Scientist: The target is an antitoxin VbhA domain-containing protein from Pseudomonadota, and the site spans helices and their neighboring loops. The binder is an antibody Fv.

Target sequence: MDADFLSWQRHRAVENAVASQRLEGLEVDAETIADMHRIADGEVTTEEIVEKVKRRILAGEFGI

Starting antibody: VH: QVQLVQSGAEVKKPGASVKVSCKASGYTFTSYWINWVRQAPRQGLEWMGMIDSDDGDTRYAQKFKDRVTMTRDTSTSTVYMELSSLRSEDTAVYYCARMSKSFNLSWYLDYWGQGTLVTVSS VL: DIVMTQTPLSLSVTPGQPASISCRSSESLLNIIGLNSLYWYLHKPGQPPQLLIYLADLRFSGVPDRFSGSGSGTDFTLKISRVEAEDVGVYYCMQILQGTPTFGGGTKVEIK

Here is the predicted structure of the unmutated complex.
């Protein structure tokens, strides 16, 4: 019960953060959203996701 | 190649309005915001506002919100910035610059127009 | 608004020597995933500003490796390891954490 609620709160915080970015006019890609949920589940760290995003940018994944 | 081409220099009197255009090419116009940034003589860079090229949604810096209007025309891939009630302090070079809507790019002002000098003098 | 403070206001540098520019923000620039929304521009007279560094520490395409950025949160530094004549101009830091850009006051770099 309490563990399920705490997990729900962490995932809700991810959705709220993504929605806040959309209100600023920024789209968060699906892979990044999924990774933020993995952070909420304790599967990866924030540092791992930051490094992954930087590698994806340098590899040209977002088209410029 | 990405290109933003602005309209030519303008000379205006105090109290008049000016409308500067910024024509985009070489990329998907509706995937970006267009920002307007100005620089007055001997001053730093000053953000004025931005427009979503897709739906026309605008955000203006508080300093300018009562005097600035930004519009776009998707059929010509062109953004317009109109500044009204001009004062001598509005003499500046005005730049348009694009900003990606992608959070991951975080390259907010990557390509800039060549600048448009607006001179306000009596 | 997030206030950006640059120091120094100007630098006079002997060619081939290093230069260092500081930028401090009134709030943390870490975004929702931990990236710093901090950018460095060079503005030469008669040209539009050109992006040098994005996300605090990544060099933009075509920028020489003598330019490097560092820092996190509220305290950021741009370093030029060996200043060259073409590096003359005004350097600006910029943030756009919440969709509203603000610029630092600028640092003029010149050759002595």
């Amino acid at each position: 019960m309490d563990a399920d609620f705490l997990s729900w709160q962490r995932h809700r915080a991810v959705e709220n953060a993504v929605a806040s970015q959309r209100l600023e006019g920024l789209e968060v890609d699906a892979e990044t959203i999924a990774d933020m949920h993995r952070i909420a589940d304790g599967e990866v760290t924030t540092e791992e996701i930051v490094e992954k995003v930087k590698r994806r940018i340098l590899a040209g994944e977002f088209g410029i | 190649q990405v290109q933003l081409v602005q309209s030519g220099a303008e000379v205006k009197k105090p109290g008049a309005s000016v409308k500067v255009s910024c024509k985009a090419s070489g990329y998907t116009f509706t995937s970006y915001w267009i920002n307007w940034v100005r620089q007055a003589p001997r001053q730093g860079l000053e953000w004025m506002g931005m427009i979503d090229s897709d739906d026309g949604d605008t955000r203006y810096a508080q300093k300018f919100k009562d005097r600035v209007t930004m519009t776009r025309d998707t059929s010509t891939s062109t953004v317009y910035m109109e500044l009204s009630s001009l004062r001598s302090e509005d003499t500046a070079v005005y730049y348009c610059a694009r900003m990606s809507k992608s959070f991951n790019l975080s390259w907010y002002l990557d390509y800039w127009g060549q600048g448009t000098l607006v001179t306000v003098s009596s | 608004d997030i206030v950006m403070t640059q120091t120094p206001l100007s630098l006079s540098v002997t060619p081939g020597q290093p230069a260092s520019i500081s930028c401090r923000s009134s709030e943390s620039l870490l975004n929702i995933i931990g990236l710093n929304s901090l950018y460095w521009y060079l503005h030469k007279p008669g040209q539009p500003p050109q992006l040098l560094i994005y996300l605090a520490d990544l060099r933009f395409s075509g920028v020489p490796d003598r330019f490097s950025g560092s820092g996190s949160g509220t305290d950021f530094t741009l370093k030029i390891s060996r200043v060259e004549a073409e590096d003359v101009g005004v350097y600006y830091c910029m943030q756009i954490l919440q969709g509203t850009p603000t610029f630092g006051g600028g640092t003029k770099v010149e050759i002595k």

Colleague: All structures and outcomes here are a structural model's predictions, plausible but not verified by measurement. Antibody residues carry H: or L: for the heavy or light chain, and target residues have no prefix. Numbering runs sequentially along each chain. Each candidate is compared with the parent sequence, the best design so far.

Scientist: What happens with H:p.Arg59Asn and L:p.Ile33Leu?

Colleague: H:Arg59 in CDR-H2 forms a salt bridge with Glu24 and hydrogen-bonds to the backbone of Leu23 and Glu24. L:Ile33 in CDR-L1 rests against Thr32, Met36 and Val53. The candidate scores far below the parent sequence and cannot be placed reliably. Lost polar contacts or altered packing could be responsible.

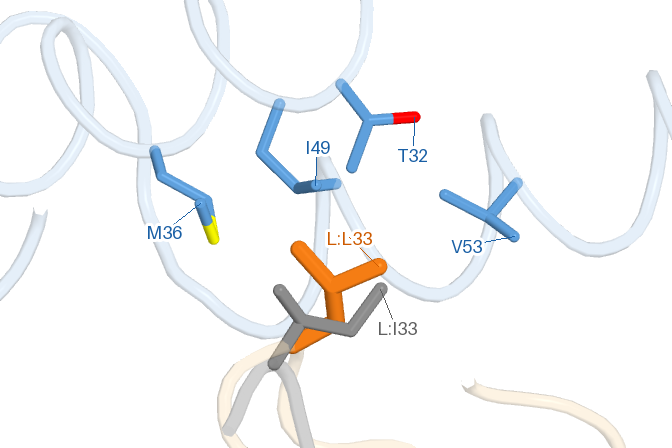
L:p.Ile33Leu near Thr32, Met36 and Val53, with the old side chain gray, the new one orange and target residues blue. In every panel, a dashed line is a polar contact in that particular model; only those that persist from model to model count as bonds in the text.

Scientist: And H:p.Trp33Thr with L:p.Asp57Tyr?

Colleague: H:Trp33 in CDR-H1 grazes Glu24 and Gly25, while L:Asp57 in CDR-L2 forms a salt bridge with Lys54. The pair is predicted to impair binding severely. No dependable pose emerges, though removing the charge opposite Lys54 may contribute.

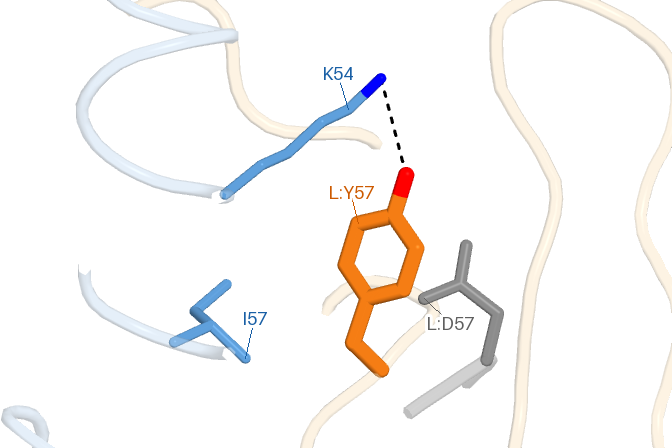
L:p.Asp57Tyr beside target Lys54 and Ile57.

Scientist: How about H:p.Asn104Asp with L:p.Gly99Val?

Colleague: H:Asn104 in CDR-H3 hydrogen-bonds to Asp29 and leans on Phe62; L:Gly99 in CDR-L3 has no consistent partner. These substitutions are predicted to diminish binding. The resulting geometry is uncertain, but a negative charge near Asp29 could be repelled.

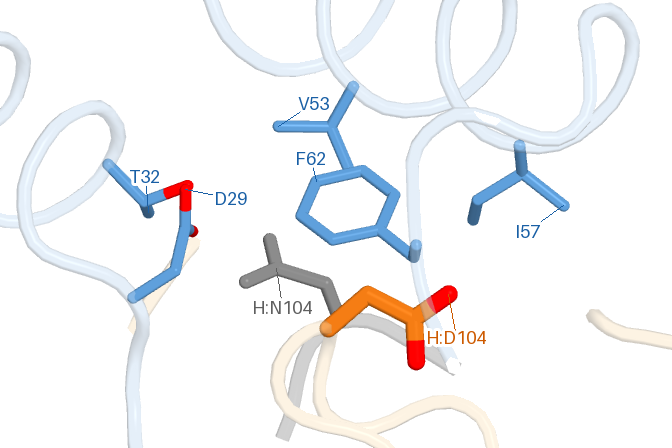
H:p.Asn104Asp among target Asp29, Thr32 and Phe62.

Scientist: What do L:p.Leu35Thr and L:p.Asp57Gly do?

Colleague: L:Leu35 in CDR-L1 lies against Val50, Val53 and Lys54, the lysine that L:Asp57 pairs with. This candidate scores far below the parent sequence, with no trustworthy placement. It probably gives up both hydrophobic coverage and charge pairing, and their shares cannot be separated.

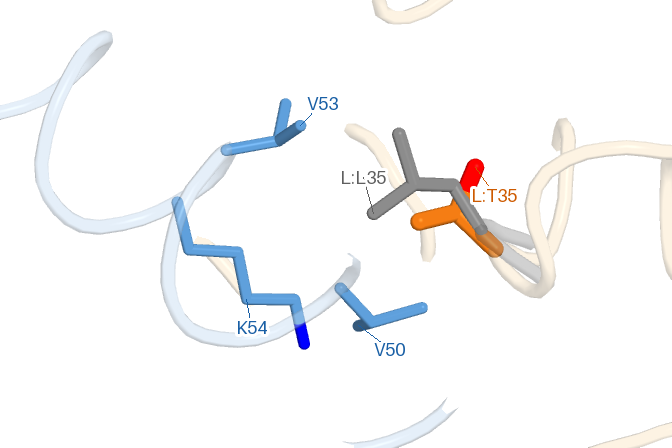
L:p.Leu35Thr overlaid on the parent sequence's pose, near target Val50, Val53 and Lys54.

Scientist: And H:p.Asn104Asp alone?

Colleague: Replacing only this neighbor of Asp29 and Phe62 is predicted to impair binding, so the earlier decline need not involve L:Val99. The pose is again unresolved. Aspartate resembles asparagine in shape but swaps a hydrogen-bond donor for a negative charge, which likely suits Asp29 poorly.

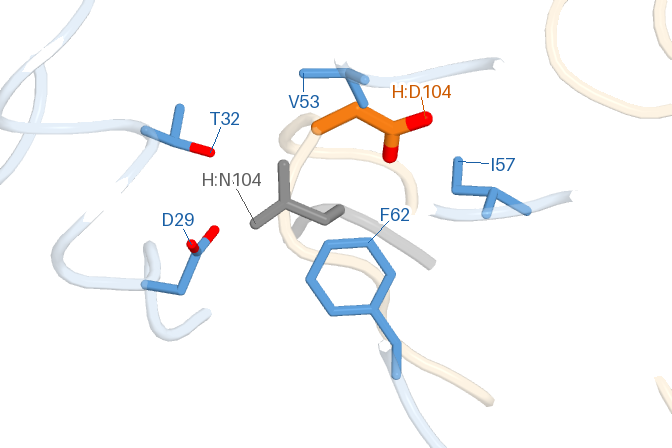
H:p.Asn104Asp overlaid on the parent sequence's pose, near target Asp29 and Phe62.

Scientist: What about H:p.Asp110Asn?

Colleague: H:Asp110 in CDR-H3 only brushes Ile64. The candidate scores level with the parent sequence and is not kept. Asparagine is just as peripheral, which may explain the tolerance. Elsewhere, H:Leu105 gains contact with Ile57, and H:Trp107 with Leu26.

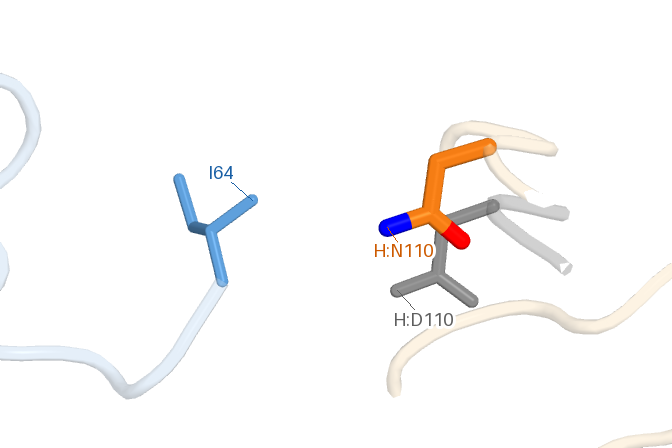
H:p.Asp110Asn beside target Ile64.

Scientist: How do H:p.Asn104Ser and L:p.Gly34Tyr fare?

Colleague: H:Asn104 meets Asp29 and Phe62, while L:Gly34 in CDR-L1 hardly reaches Thr46 and Val50. Predicted binding is essentially unchanged, so the starting design remains the parent sequence. Serine keeps the Asp29 hydrogen bond but loses Phe62, tyrosine meets Ile39 and Thr46, and H:Trp107 picks up Leu26. Gains and losses may cancel.

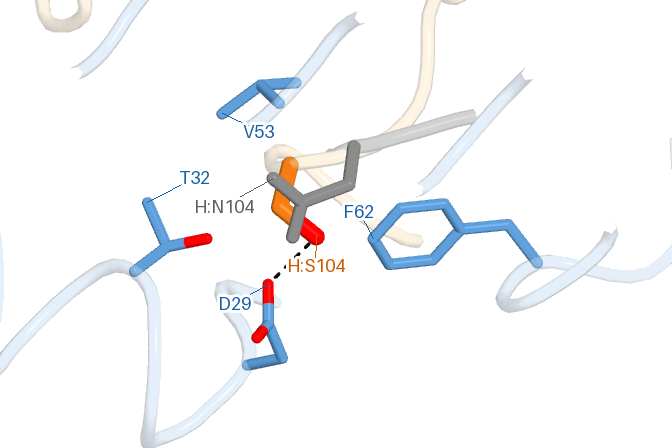
H:p.Asn104Ser with target Asp29, Thr32 and Phe62.

Scientist: What about H:p.Trp107Arg with L:p.Gly99Val?

Colleague: Neither H:Trp107 in CDR-H3 nor L:Gly99 touches the target consistently. Together the substitutions are predicted to improve binding, and this becomes the parent sequence. Arginine lies against Leu26 and valine against Glu24, although H:Arg59 loses its backbone hydrogen bonds and its Glu24 packing. The new contacts plausibly outweigh that loss, but neither substitution can take sole credit.

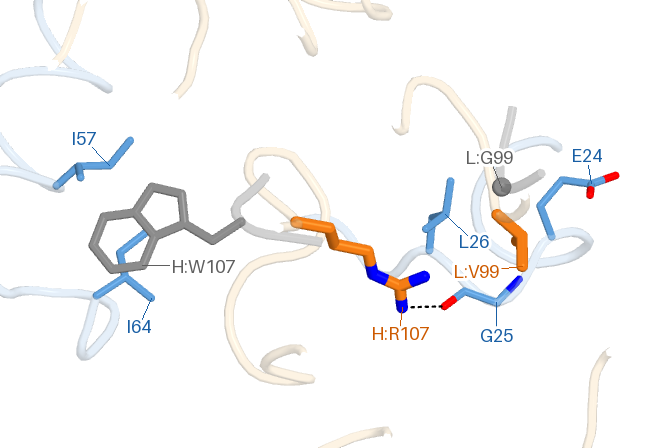
H:p.Trp107Arg and L:p.Gly99Val with target Glu24, Gly25 and Leu26.

Scientist: Then what does H:p.Arg107Leu do?

Colleague: H:Arg107 rests on Leu26. This candidate scores about the same, and arginine stays. Leucine also meets Leu26, and H:Arg59 regains its bond to the Glu24 backbone. That suggests aliphatic contact suffices here, without a positive charge.

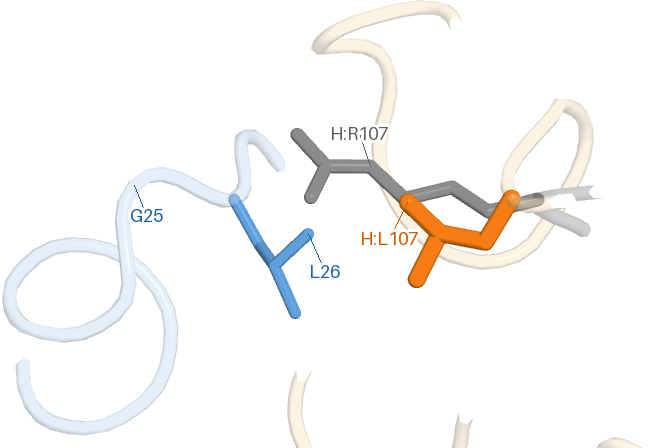
H:p.Arg107Leu beside target Gly25 and Leu26.

Scientist: And H:p.Phe103Tyr with L:p.Leu55Arg?

Colleague: In the current parent sequence, H:Phe103 in CDR-H3 sits against Val53, Ile57 and Phe62; L:Leu55 in CDR-L2 skims Lys54 and Ile57. The pair is predicted to diminish binding. Tyrosine keeps Phe62 but shifts to Glu27, Val28 and Asp29, while arginine finds no lasting partner. H:Asn104 gains hydrogen bonds to Gln21 and Glu27, and H:Leu105 meets Val53. Added polarity near a hydrophobic patch may rearrange the loop unfavorably.

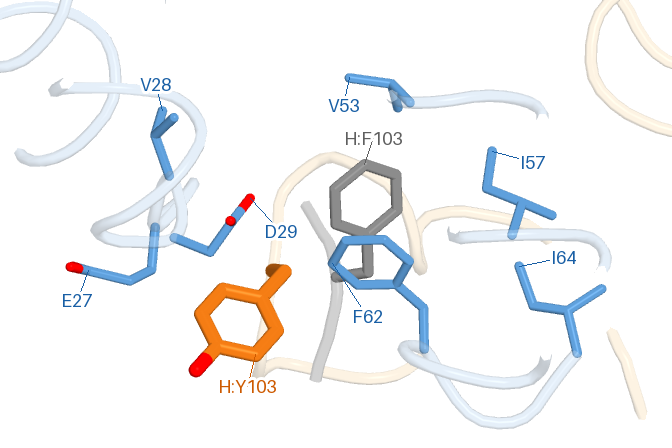
H:p.Phe103Tyr with target Glu27, Val28, Asp29, Val53, Ile57 and Phe62.

Scientist: What comes of L:p.Ile33Phe and L:p.Gly34Phe?

Colleague: L:Ile33 contacts Thr32, Met36 and Val53, and L:Gly34 lightly touches Thr46 and Val50. The candidate scores below the parent sequence. L:Phe33 meets Val28 and Thr32, and L:Phe34 meets Thr46, but both L:Phe33 and L:Ile32 lack packing against Met36. Adjacent rings may be too bulky to seat this loop.

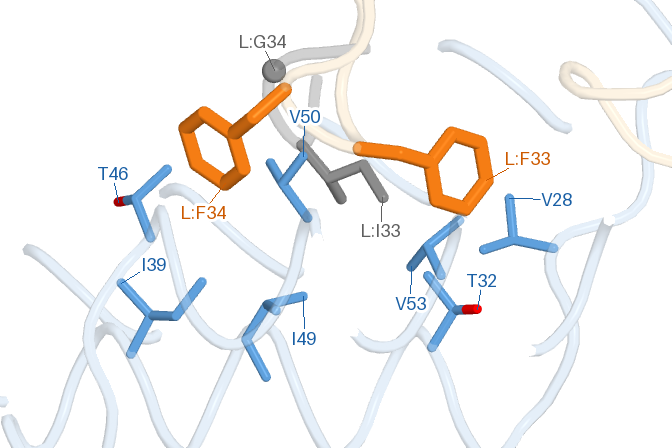
L:p.Ile33Phe and L:p.Gly34Phe near target Val28, Thr32, Thr46 and Val53.

Scientist: How about H:p.Tyr32Trp with L:p.Leu55Lys?

Colleague: H:Tyr32 in CDR-H1 just reaches Gly63, and L:Leu55 grazes Lys54 and Ile57. These substitutions are predicted to impair binding. Neither new residue holds a contact, though H:Leu105 gains Ile57 and L:Leu35 gains Val53. The contacts leave the decline unexplained, but lysine, like the earlier arginine, might be repelled by Lys54.

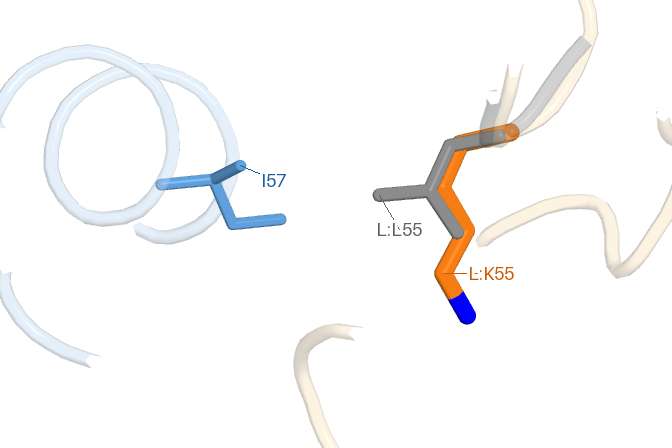
L:p.Leu55Lys near target Ile57.

Scientist: What does H:p.Tyr108Leu do?

Colleague: H:Tyr108 in CDR-H3 presses against Ile64. The substitution is predicted to boost binding greatly and is carried forward. Leucine itself only brushes Ile64. However, H:Trp33 and H:Arg59 gain hydrogen bonds to the backbone of Gly25 and Leu23, respectively, and H:Phe103 meets Thr32. Meanwhile L:Ile33 loses Thr32 and Val53, and L:Leu35 loses Lys54. The smaller side chain may let the heavy chain settle more favorably.

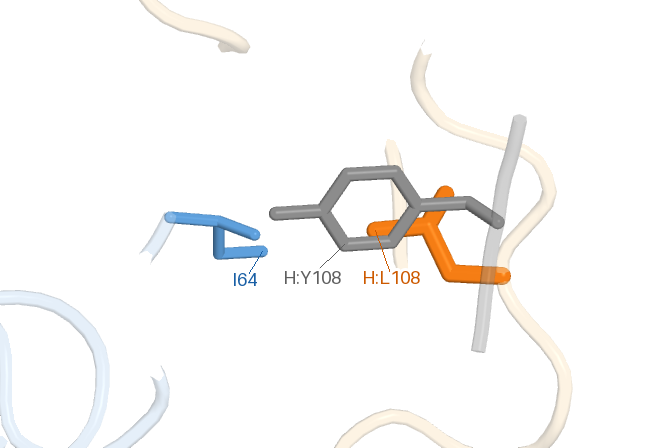
H:p.Tyr108Leu beside target Ile64.

Scientist: And H:p.Ser106Gly with L:p.Ile96Gly?

Colleague: Neither H:Ser106 in CDR-H3 nor L:Ile96 in CDR-L3 has a stable target contact. The candidate scores above the parent sequence and replaces it. H:Gly106 skims Leu26, while L:Gly96 remains unengaged. H:Arg107 gains a hydrogen bond to the Glu24 backbone, H:Leu108 and L:Phe60 close on Ile64, and L:Ile32 leaves Ala17 and Gln21. The benefit seems indirect, perhaps from extra room or backbone freedom.

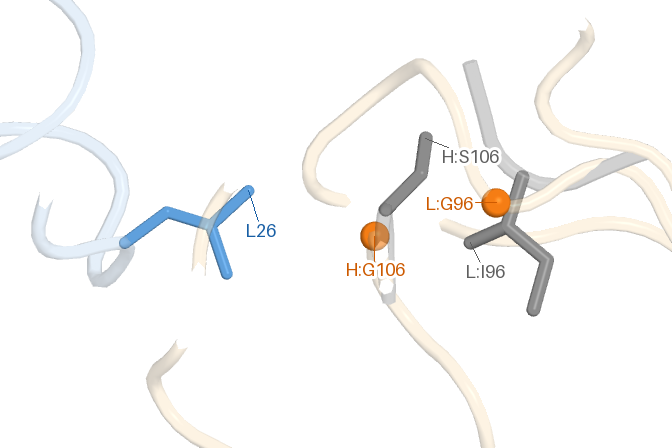
H:p.Ser106Gly and L:p.Ile96Gly with target Leu26.

Scientist: What about H:p.Arg59Met?

Colleague: H:Arg59 now hydrogen-bonds to the Leu23 backbone. Predicted binding holds steady, and the parent sequence stays. Methionine trades that bond for packing against Glu24. Its length may compensate in a way asparagine's cannot, though the asparagine candidate has another substitution and a different background.

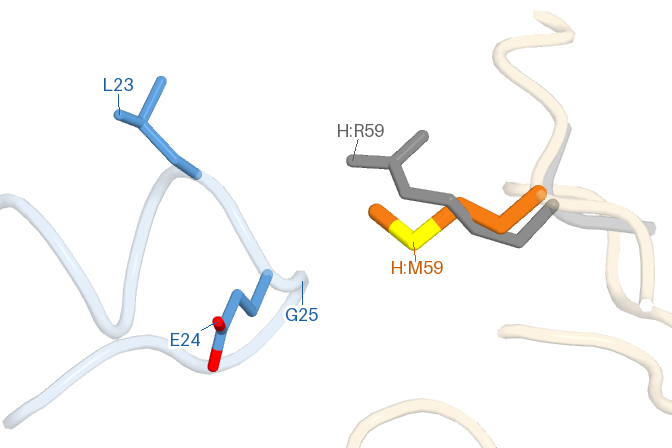
H:p.Arg59Met beside target Leu23, Glu24 and Gly25.

Scientist: How do H:p.Met99Trp and L:p.Tyr54Glu fare?

Colleague: H:Met99 in CDR-H3 makes faint contact with Leu26, and the framework residue L:Tyr54 covers Ile57. The pair is predicted to diminish binding sharply. Tryptophan has no persistent partner, and glutamate scarcely reaches Ile57. H:Leu105, H:Leu108 and L:Phe60 all lose Ile64, although L:Ile32 regains Ala17 and Gln21. Added bulk, a charge beside hydrophobic surface, or both may dislodge the target's tail.

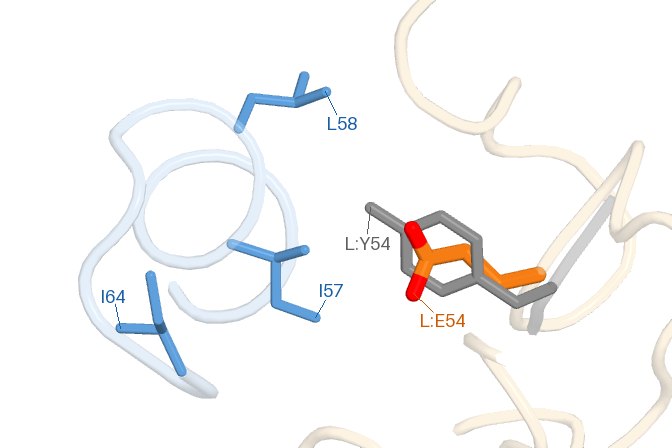
L:p.Tyr54Glu with target Ile57, Leu58 and Ile64.

Scientist: And H:p.Asn104Leu with L:p.Val99Arg?

Colleague: H:Asn104 now hydrogen-bonds to Asp29 and Thr32 and touches Val53 and Phe62; L:Val99 rests on Glu24. This candidate scores below the parent sequence. Leucine keeps the packing but loses the hydrogen bonds. L:Arg99 forms a salt bridge with Glu24, which H:Arg59 also contacts, while H:Arg107 loses Leu26 and its Glu24 backbone bond. Lost hydrogen bonds or crowded arginines could explain the decline.

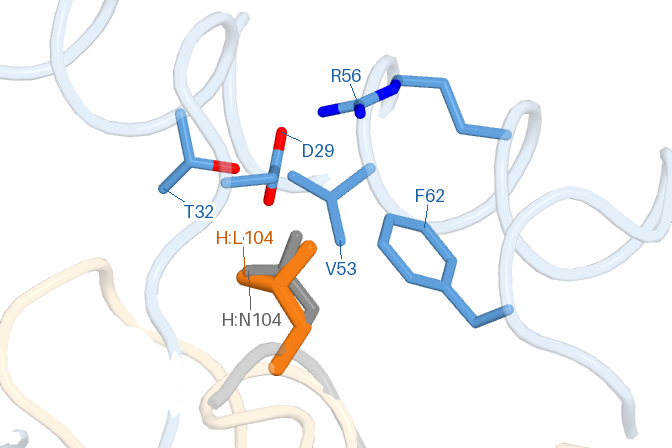
H:p.Asn104Leu among target Asp29, Thr32, Val53 and Phe62.

Scientist: Which design ranks highest overall?

Colleague: The one combining H:p.Ser106Gly, H:p.Trp107Arg, H:p.Tyr108Leu, L:p.Ile96Gly and L:p.Gly99Val. It scores far above the start, and its interface is predicted with confidence.

Final antibody: VH: QVQLVQSGAEVKKPGASVKVSCKASGYTFTSYWINWVRQAPRQGLEWMGMIDSDDGDTRYAQKFKDRVTMTRDTSTSTVYMELSSLRSEDTAVYYCARMSKSFNLGRLLDYWGQGTLVTVSS VL: DIVMTQTPLSLSVTPGQPASISCRSSESLLNIIGLNSLYWYLHKPGQPPQLLIYLADLRFSGVPDRFSGSGSGTDFTLKISRVEAEDVGVYYCMQGLQVTPTFGGGTKVEIK

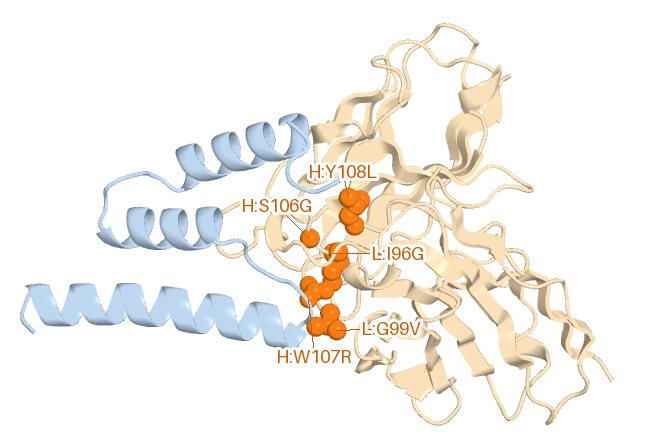
The whole final complex, with the target pale blue, the binder pale orange and side chains that differ from the start as orange spheres.

Scientist: So what does this target want from a binder?

Colleague: The predictions favor hydrogen bonds along the stretch from Leu23 to Thr32. H:Trp33, H:Arg59 and H:Arg107 reach its backbone, H:Lys101 and H:Phe103 pair backbone to backbone with Glu27, and H:Arg107 forms a salt bridge with Glu24. A small, neutral, polar residue such as H:Asn104 suits Asp29. Methionine can stand in for H:Arg59, and leucine for H:Arg107 in an earlier background.

They also favor hydrophobic cover: L:Ile32 and L:Ile33 on Met36, L:Leu35 on Val50 and Val53, L:Tyr54 and L:Leu58 on Ile57, and H:Leu105, H:Leu108 and L:Phe60 around Ile64, with acidic L:Asp57 opposite Lys54. H:Leu108 in place of tyrosine is the clearest single gain, while the glycines, like H:Arg107 with L:Val99, are supported only as a pair.

They disfavor an acid facing Asp29. Paired substitutions also argue, less certainly, against losing the Lys54 salt bridge, putting charges in place of L:Tyr54 or L:Leu55, and crowding CDR-L1 with adjacent aromatic rings.